A methionine on one strand of the target, a DUF2173 domain-containing protein from Halothiobacillus, lay surrounded by aromatic side chains of the starting binder, a 112-residue nanobody. All complexes here were modeled, and every binding outcome is a prediction drawn from them, not a measurement.

Target: MIKQLKNIEGVLAVVVFSEGLNPEPMAVHGDMPIEEAKRLSRFANDYMRMLQGMVDQFAHFAPSTRWNPVDGWAVHGPMFSAYGWGNLACVVDNRKVNHNFIQEVRDAFVNM

Starting nanobody: EVQLVESGGGLVQAGGSLRLSCVASGIILEGRFVAWYRQPPGNERDWVATIDDDETYYADSVKGRFTVSRDNAKNTLYLQMNSLEPEDTATYYCWDYELNIWGQGTLVTVSS

Numbering runs sequentially along each chain, not by an antibody scheme. That methionine, M26, met the binder's F33, W47, T50, Y57 and W95. Each candidate was built on, and compared with, the running best, initially the starting design.

## Candidate 1: positions 50 and 98

The edits were T to I at position 50, in CDR2, and E to D at position 98, in CDR3. T50 had hydrogen-bonded to the backbone of target M26, while E98 only grazed target M1 and M112. The candidate was predicted to bind far more weakly and was dropped. No reliable pose emerged. Isoleucine lacks threonine's hydroxyl, a plausible cause, though this pair alone could not separate the edits.

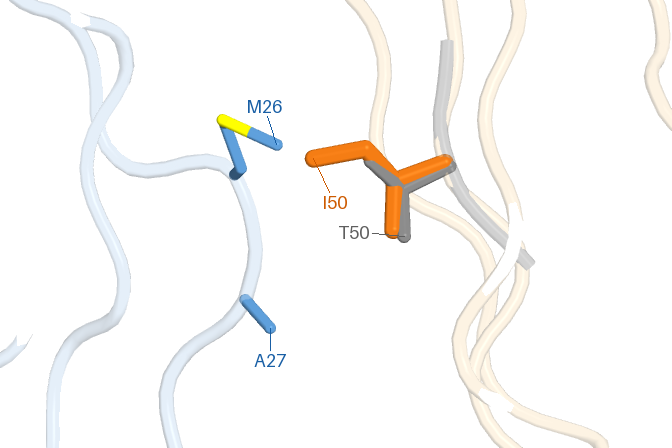
T to I at position 50, overlaid on the earlier pose near target M26 and A27, with the old side chain gray, the new one orange and target residues blue. The close-ups each come from a single predicted structure, whose polar contacts are dashed; some don't hold up in repeat predictions, and the text doesn't count them.

## Candidate 2: position 98

E to D at position 98 came alone, shortening the side chain that brushed target M1 and M112. Predicted binding was essentially unchanged, and the starting design stayed. D98 still grazed M1. Neither acid seemed to contribute much, which pointed to position 50 as the likelier source of the previous loss.

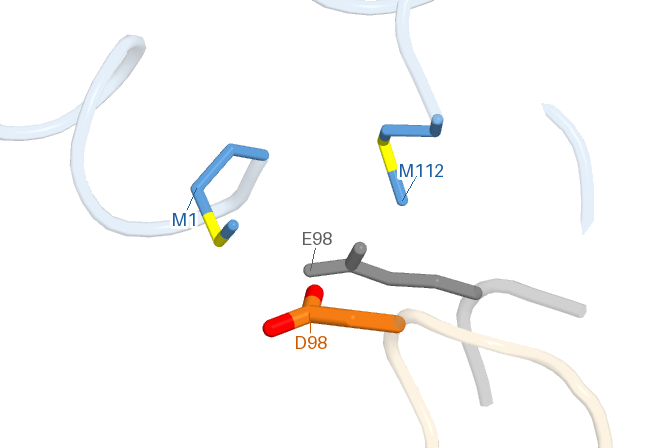
E to D at position 98, with target M1 and M112.

## Candidate 3: positions 55 and 57

CDR2 received E to D at position 55 and Y to W at position 57. E55 had no stable contact; Y57 lay against target M26, A27 and V28 and hydrogen-bonded to the V28 backbone. Predicted to bind more tightly, this candidate became the running best.

W57 covered target M26, A27 and H29, and D55 just reached H29. The V28 hydrogen bond disappeared, as did one from the backbone of binder D60 to target E24. The broader ring may have more than compensated, but neither edit was tested alone.

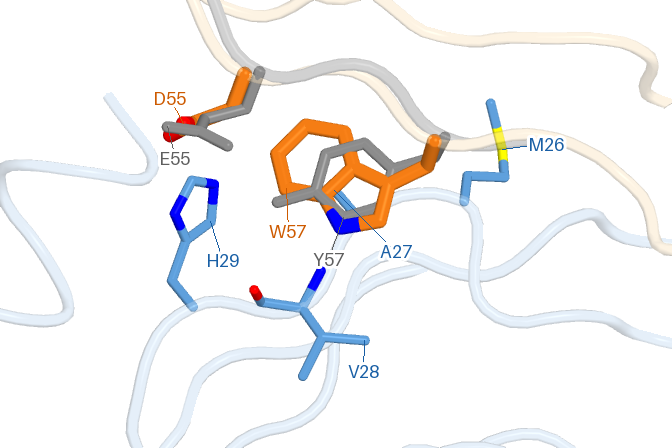
Y to W at position 57 and E to D at position 55, with target M26, A27, V28 and H29.

## Candidate 4: position 52

D to G at position 52 removed a CDR2 side chain that hydrogen-bonded to target H29. The result was predicted to bind much more weakly and was discarded. It had no dependable pose. Glycine offers histidine no side-chain partner and may also have loosened the loop.

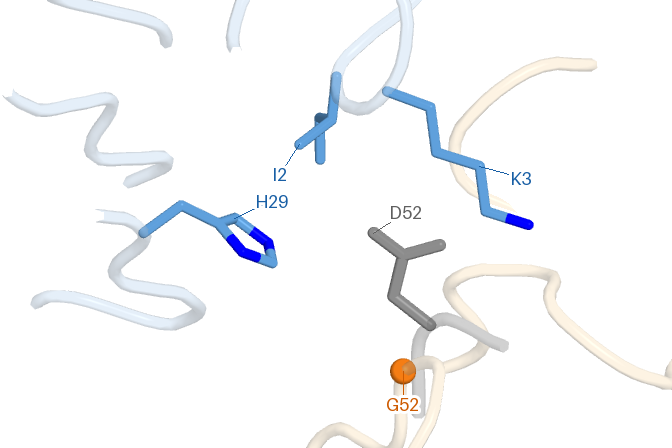
D to G at position 52, with target I2, K3 and H29.

## Candidate 5: position 33

In CDR1, F to N at position 33 replaced a ring resting on target I2, V16, M26 and A27. Binding was predicted to be far weaker, so F33 stayed. The complex could not be modeled with confidence. A small polar amide was probably a poor cover for this hydrophobic patch.

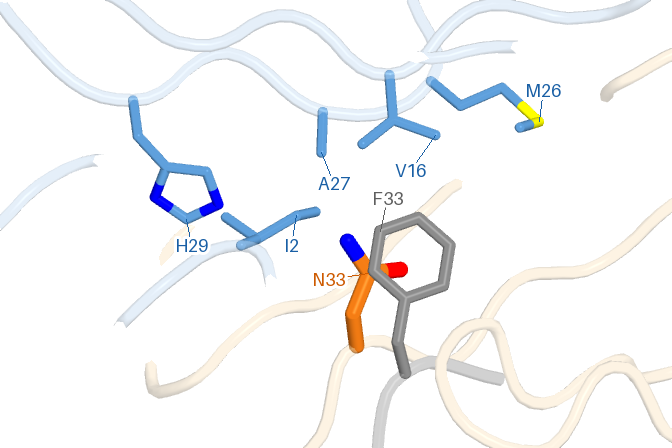
F to N at position 33, with target I2, V16, M26, A27 and H29.

## Candidate 6: position 50

T to E at position 50 exchanged the hydroxyl bonded to the target's M26 backbone for a carboxylate. This candidate was predicted to bind far more weakly and was set aside. Its placement was uncertain. Like isoleucine, glutamate is larger than threonine and cannot ordinarily donate a side-chain hydrogen bond, suggesting a need for a small donor.

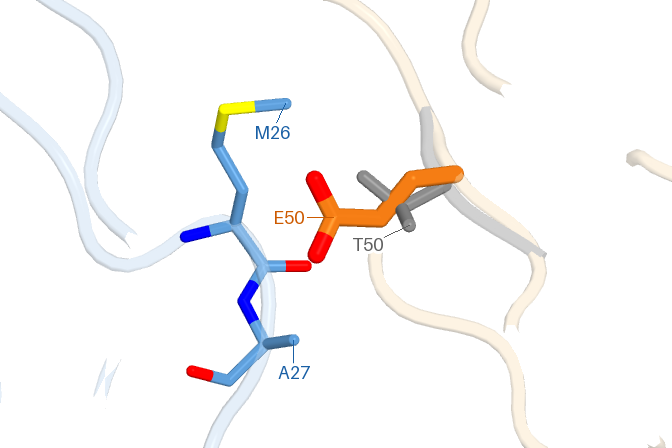
T to E at position 50, overlaid on the earlier pose near target M26 and A27.

## Candidate 7: positions 33 and 50

F to I at position 33 accompanied T to I at position 50, altering both the ring on target I2, V16, M26 and A27 and the hydrogen-bond partner of the M26 backbone. Much weaker binding was predicted, and neither edit was kept. No credible pose was found, and either edit could have been responsible.

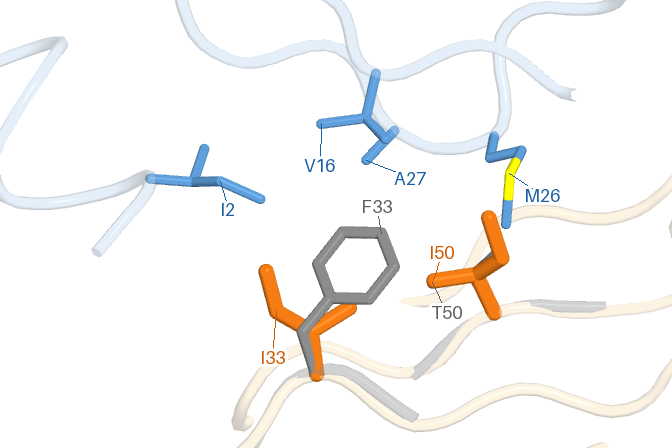
F to I at position 33 and T to I at position 50, overlaid on the earlier pose near target I2, V16, M26 and A27.

## Candidate 8: position 53

D to E at position 53 lengthened a CDR2 acid that formed a salt bridge with target K3. The candidate was predicted to bind about as tightly as before, and D53 remained. E53 only skimmed K3, so that salt bridge appeared dispensable.

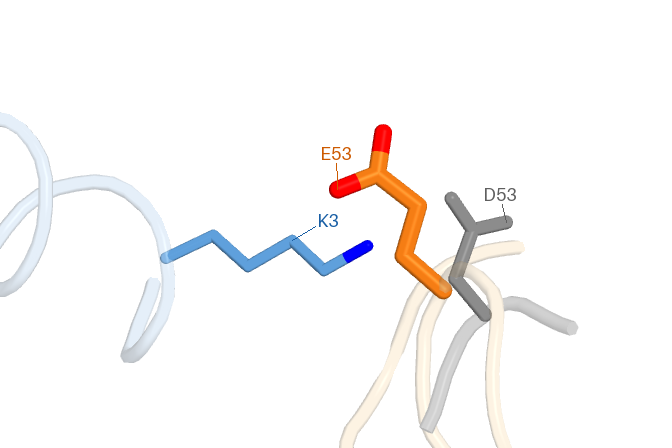
D to E at position 53, with target K3.

## Candidate 9: positions 33 and 59

F to I at position 33 was paired with A to V at position 59, in CDR2. F33 had spanned target I2, V16, M26 and A27; A59 had scarcely touched target E24. The pair was predicted to bind far more weakly and went no further.

I33 reached only I2, and V59 held no lasting contact. Binder T50 and W57 gained packing on target M26 and V28 respectively, while E98 left target M112. Isoleucine seemed too small to replace the ring, although V59 may have shared the blame.

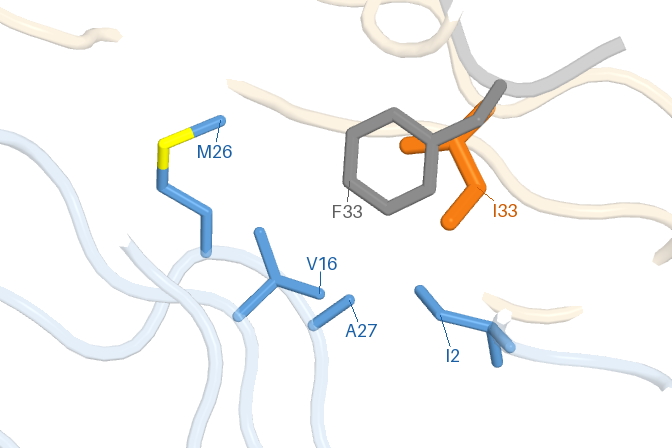
F to I at position 33, with target I2, V16, M26 and A27.

## Candidate 10: position 57

W to I at position 57 replaced the indole lying across target M26, A27 and H29. Predicted binding weakened sharply, and W57 was retained. I57 sat against target P25 and M26, abandoning A27 and H29. Binder T50 gained packing on M26, but D53 lost its salt bridge to target K3 and E98 left target M112. This strand apparently called for a broad, flat ring, beyond mere hydrophobicity.

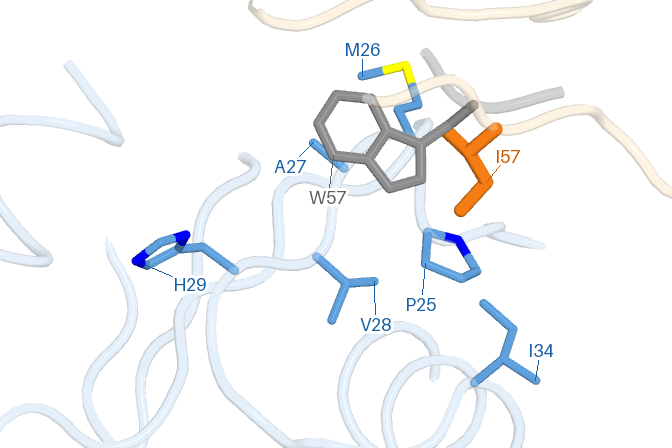
W to I at position 57, with target P25, M26, A27, V28, H29 and I34.

## Candidate 11: position 98

E to I at position 98 removed the charge from a side chain that now rested on target M112. The candidate was predicted to bind more tightly and took over as the running best.

I98 contacted both F109 and M112 of the target, nonpolar neighbors that probably suited it better than either acid. Binder D52 also gained packing and a backbone hydrogen bond at target I2, and D53 settled against target M1.

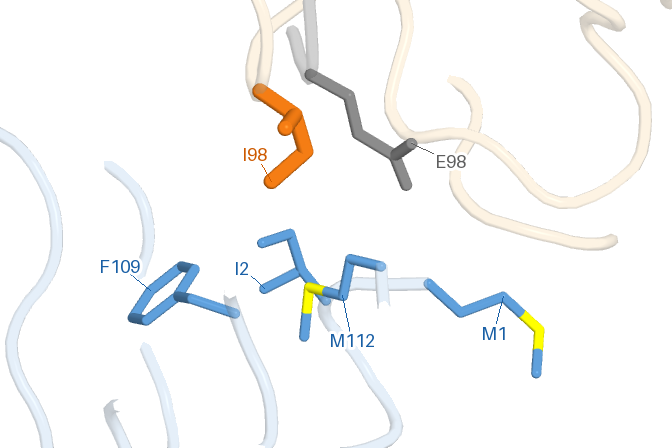
E to I at position 98, with target M1, I2, F109 and M112.

## Candidate 12: positions 30 and 31

The CDR1 edits were E to G at position 30, which had no consistent contact, and G to D at position 31, which grazed target M1. Tighter binding was predicted, and both were carried forward.

G30 stayed off the target, while D31 lay against M1 and formed a backbone-to-backbone hydrogen bond with it. Binder R32 and I98 also closed on M1, and D52 bonded to its backbone, though D53 lost M1 and its salt bridge to target K3. The pair may have reshaped the loop around the target's N-terminus; the individual contributions were unresolved.

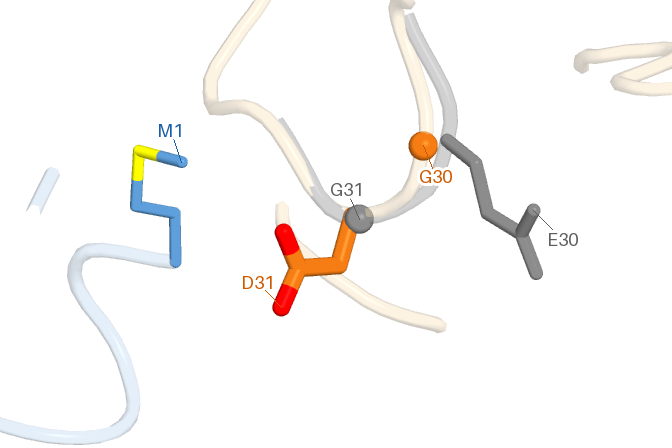
G to D at position 31 and E to G at position 30, with target M1.

## Candidate 13: positions 31 and 57

D to G at position 31 and W to Y at position 57 restored starting residues. D31 had held target M1, and W57 now covered target M26 through H29. The candidate was predicted to bind much more weakly and was not adopted.

G31 kept the backbone bond but lost the packing on M1, as did binder R32. Y57 contacted M26, A27 and H29 and hydrogen-bonded to H29 and the V28 backbone. Binder D55 and Y97 lost packing on target H29 and V16 respectively. The added hydrogen bonds apparently could not offset lost packing, whichever edit mattered more.

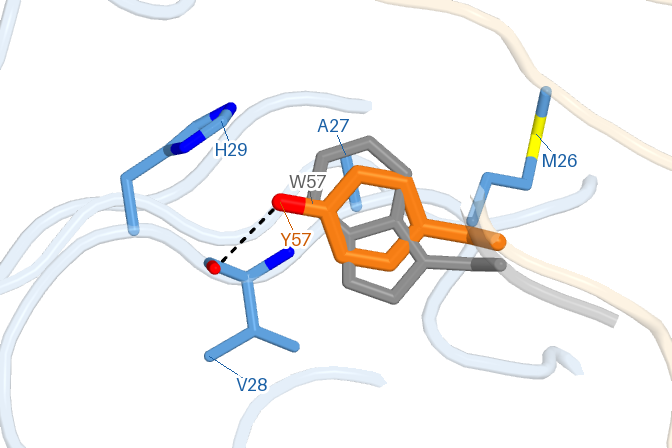
W to Y at position 57, with target M26, A27, V28 and H29.

## Candidate 14: positions 31 and 57

D to E at position 31 and W to V at position 57 changed the same contacts, with target M1 and with target M26 through H29. A steep fall in binding was predicted, leaving the running best in place. No trustworthy pose resulted. Valine's small size echoed the earlier isoleucine at 57, but the effect of E31 remained unknown.

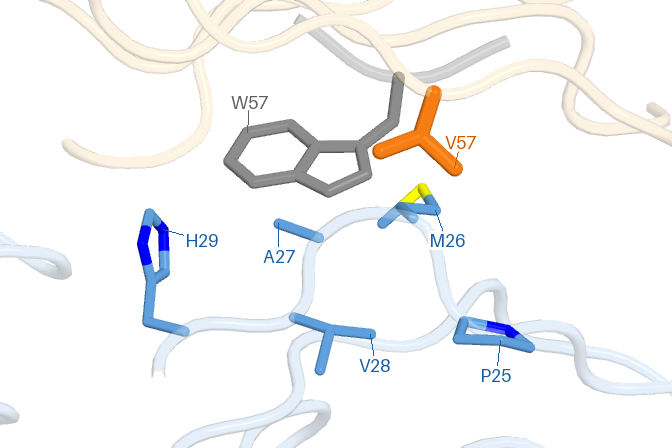
W to V at position 57, with target P25, M26, A27, V28 and H29.

## Candidate 15: positions 31 and 97

D to V at position 31 came with Y to M at position 97, in CDR3. D31 had gripped target M1; Y97 had touched target I2, V16 and N87. Predicted to bind more weakly, the candidate was passed over.

V31 touched M1 without the backbone bond, and M97 kept I2 and V16 while trading N87 for L88. Binder R32 and I98 left M1, and D52 lost its bond there. D52 and D53 gained packing on M1, and D53 regained its salt bridge to target K3. A looser hold on M1 or the missing ring could explain the decline.

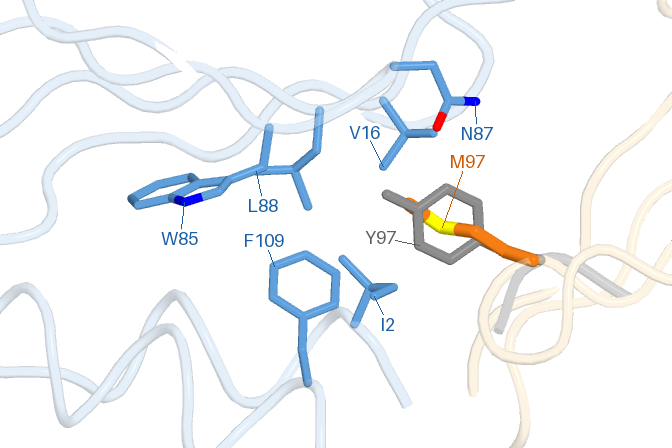
Y to M at position 97, with target I2, V16, W85, N87, L88 and F109.

## Candidate 16: positions 52 and 55

The edits were D to E at position 52 and D to G at position 55. D52 had packed against target I2 and hydrogen-bonded to H29 and the backbone of M1, I2 and K3. D55 had formed a salt bridge with K3 and leaned on H29. The candidate was predicted to bind far more weakly and was dropped.

E52 kept only the H29 bond, G55 made no stable contact, and binder D31 and R32 released M1. Binder D53 and D60 gained salt bridges to target K3 and K38 respectively. Aspartate's exact reach probably mattered at 52, although the loss of D55 could also have contributed.

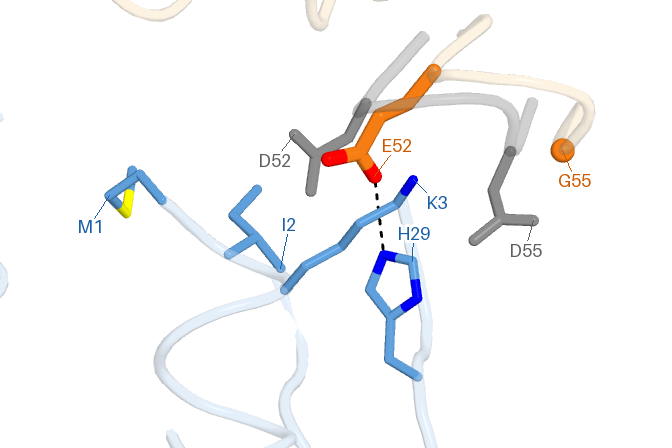
D to E at position 52 and D to G at position 55, with target M1, I2, K3 and H29.

## What the target wants

The overall best was candidate 12, carrying G30, D31, D55, W57 and I98. It had a confidently modeled interface and was predicted to bind far more tightly than the starting design.

Final nanobody: EVQLVESGGGLVQAGGSLRLSCVASGIILGDRFVAWYRQPPGNERDWVATIDDDDTWYADSVKGRFTVSRDNAKNTLYLQMNSLEPEDTATYYCWDYILNIWGQGTLVTVSS

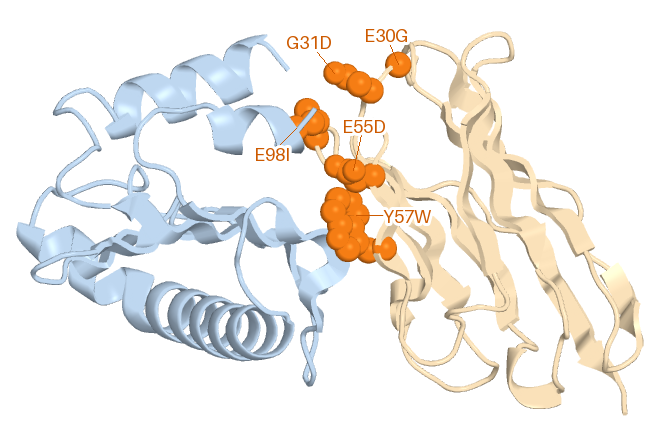
The whole final complex, with the target pale blue, the binder pale orange and side chains that differ from the start as orange spheres.

The predictions favored broad aromatic cover: binder F33 over target I2, V16, M26 and A27, and W57 along target M26 through H29. Binder Y37, W47 and W95 also surrounded M26 but were never varied. A hydrophobic side chain was preferred at binder position 98, facing target F109 and M112.

The favored polar anchors were short: binder T50 at the target's M26 backbone, and D52 between H29 and the N-terminal backbone. Binder G30 with D31, along with D55 and Y97, belonged to the best combination, though none was assessed alone.

The predictions argued against smaller, nonaromatic residues at binder positions 33 and 57, larger side chains without a hydroxyl at 50, and changing the aspartate at 52. They gave little reason to protect the salt bridge from binder D53, or to trade packing for extra hydrogen bonds.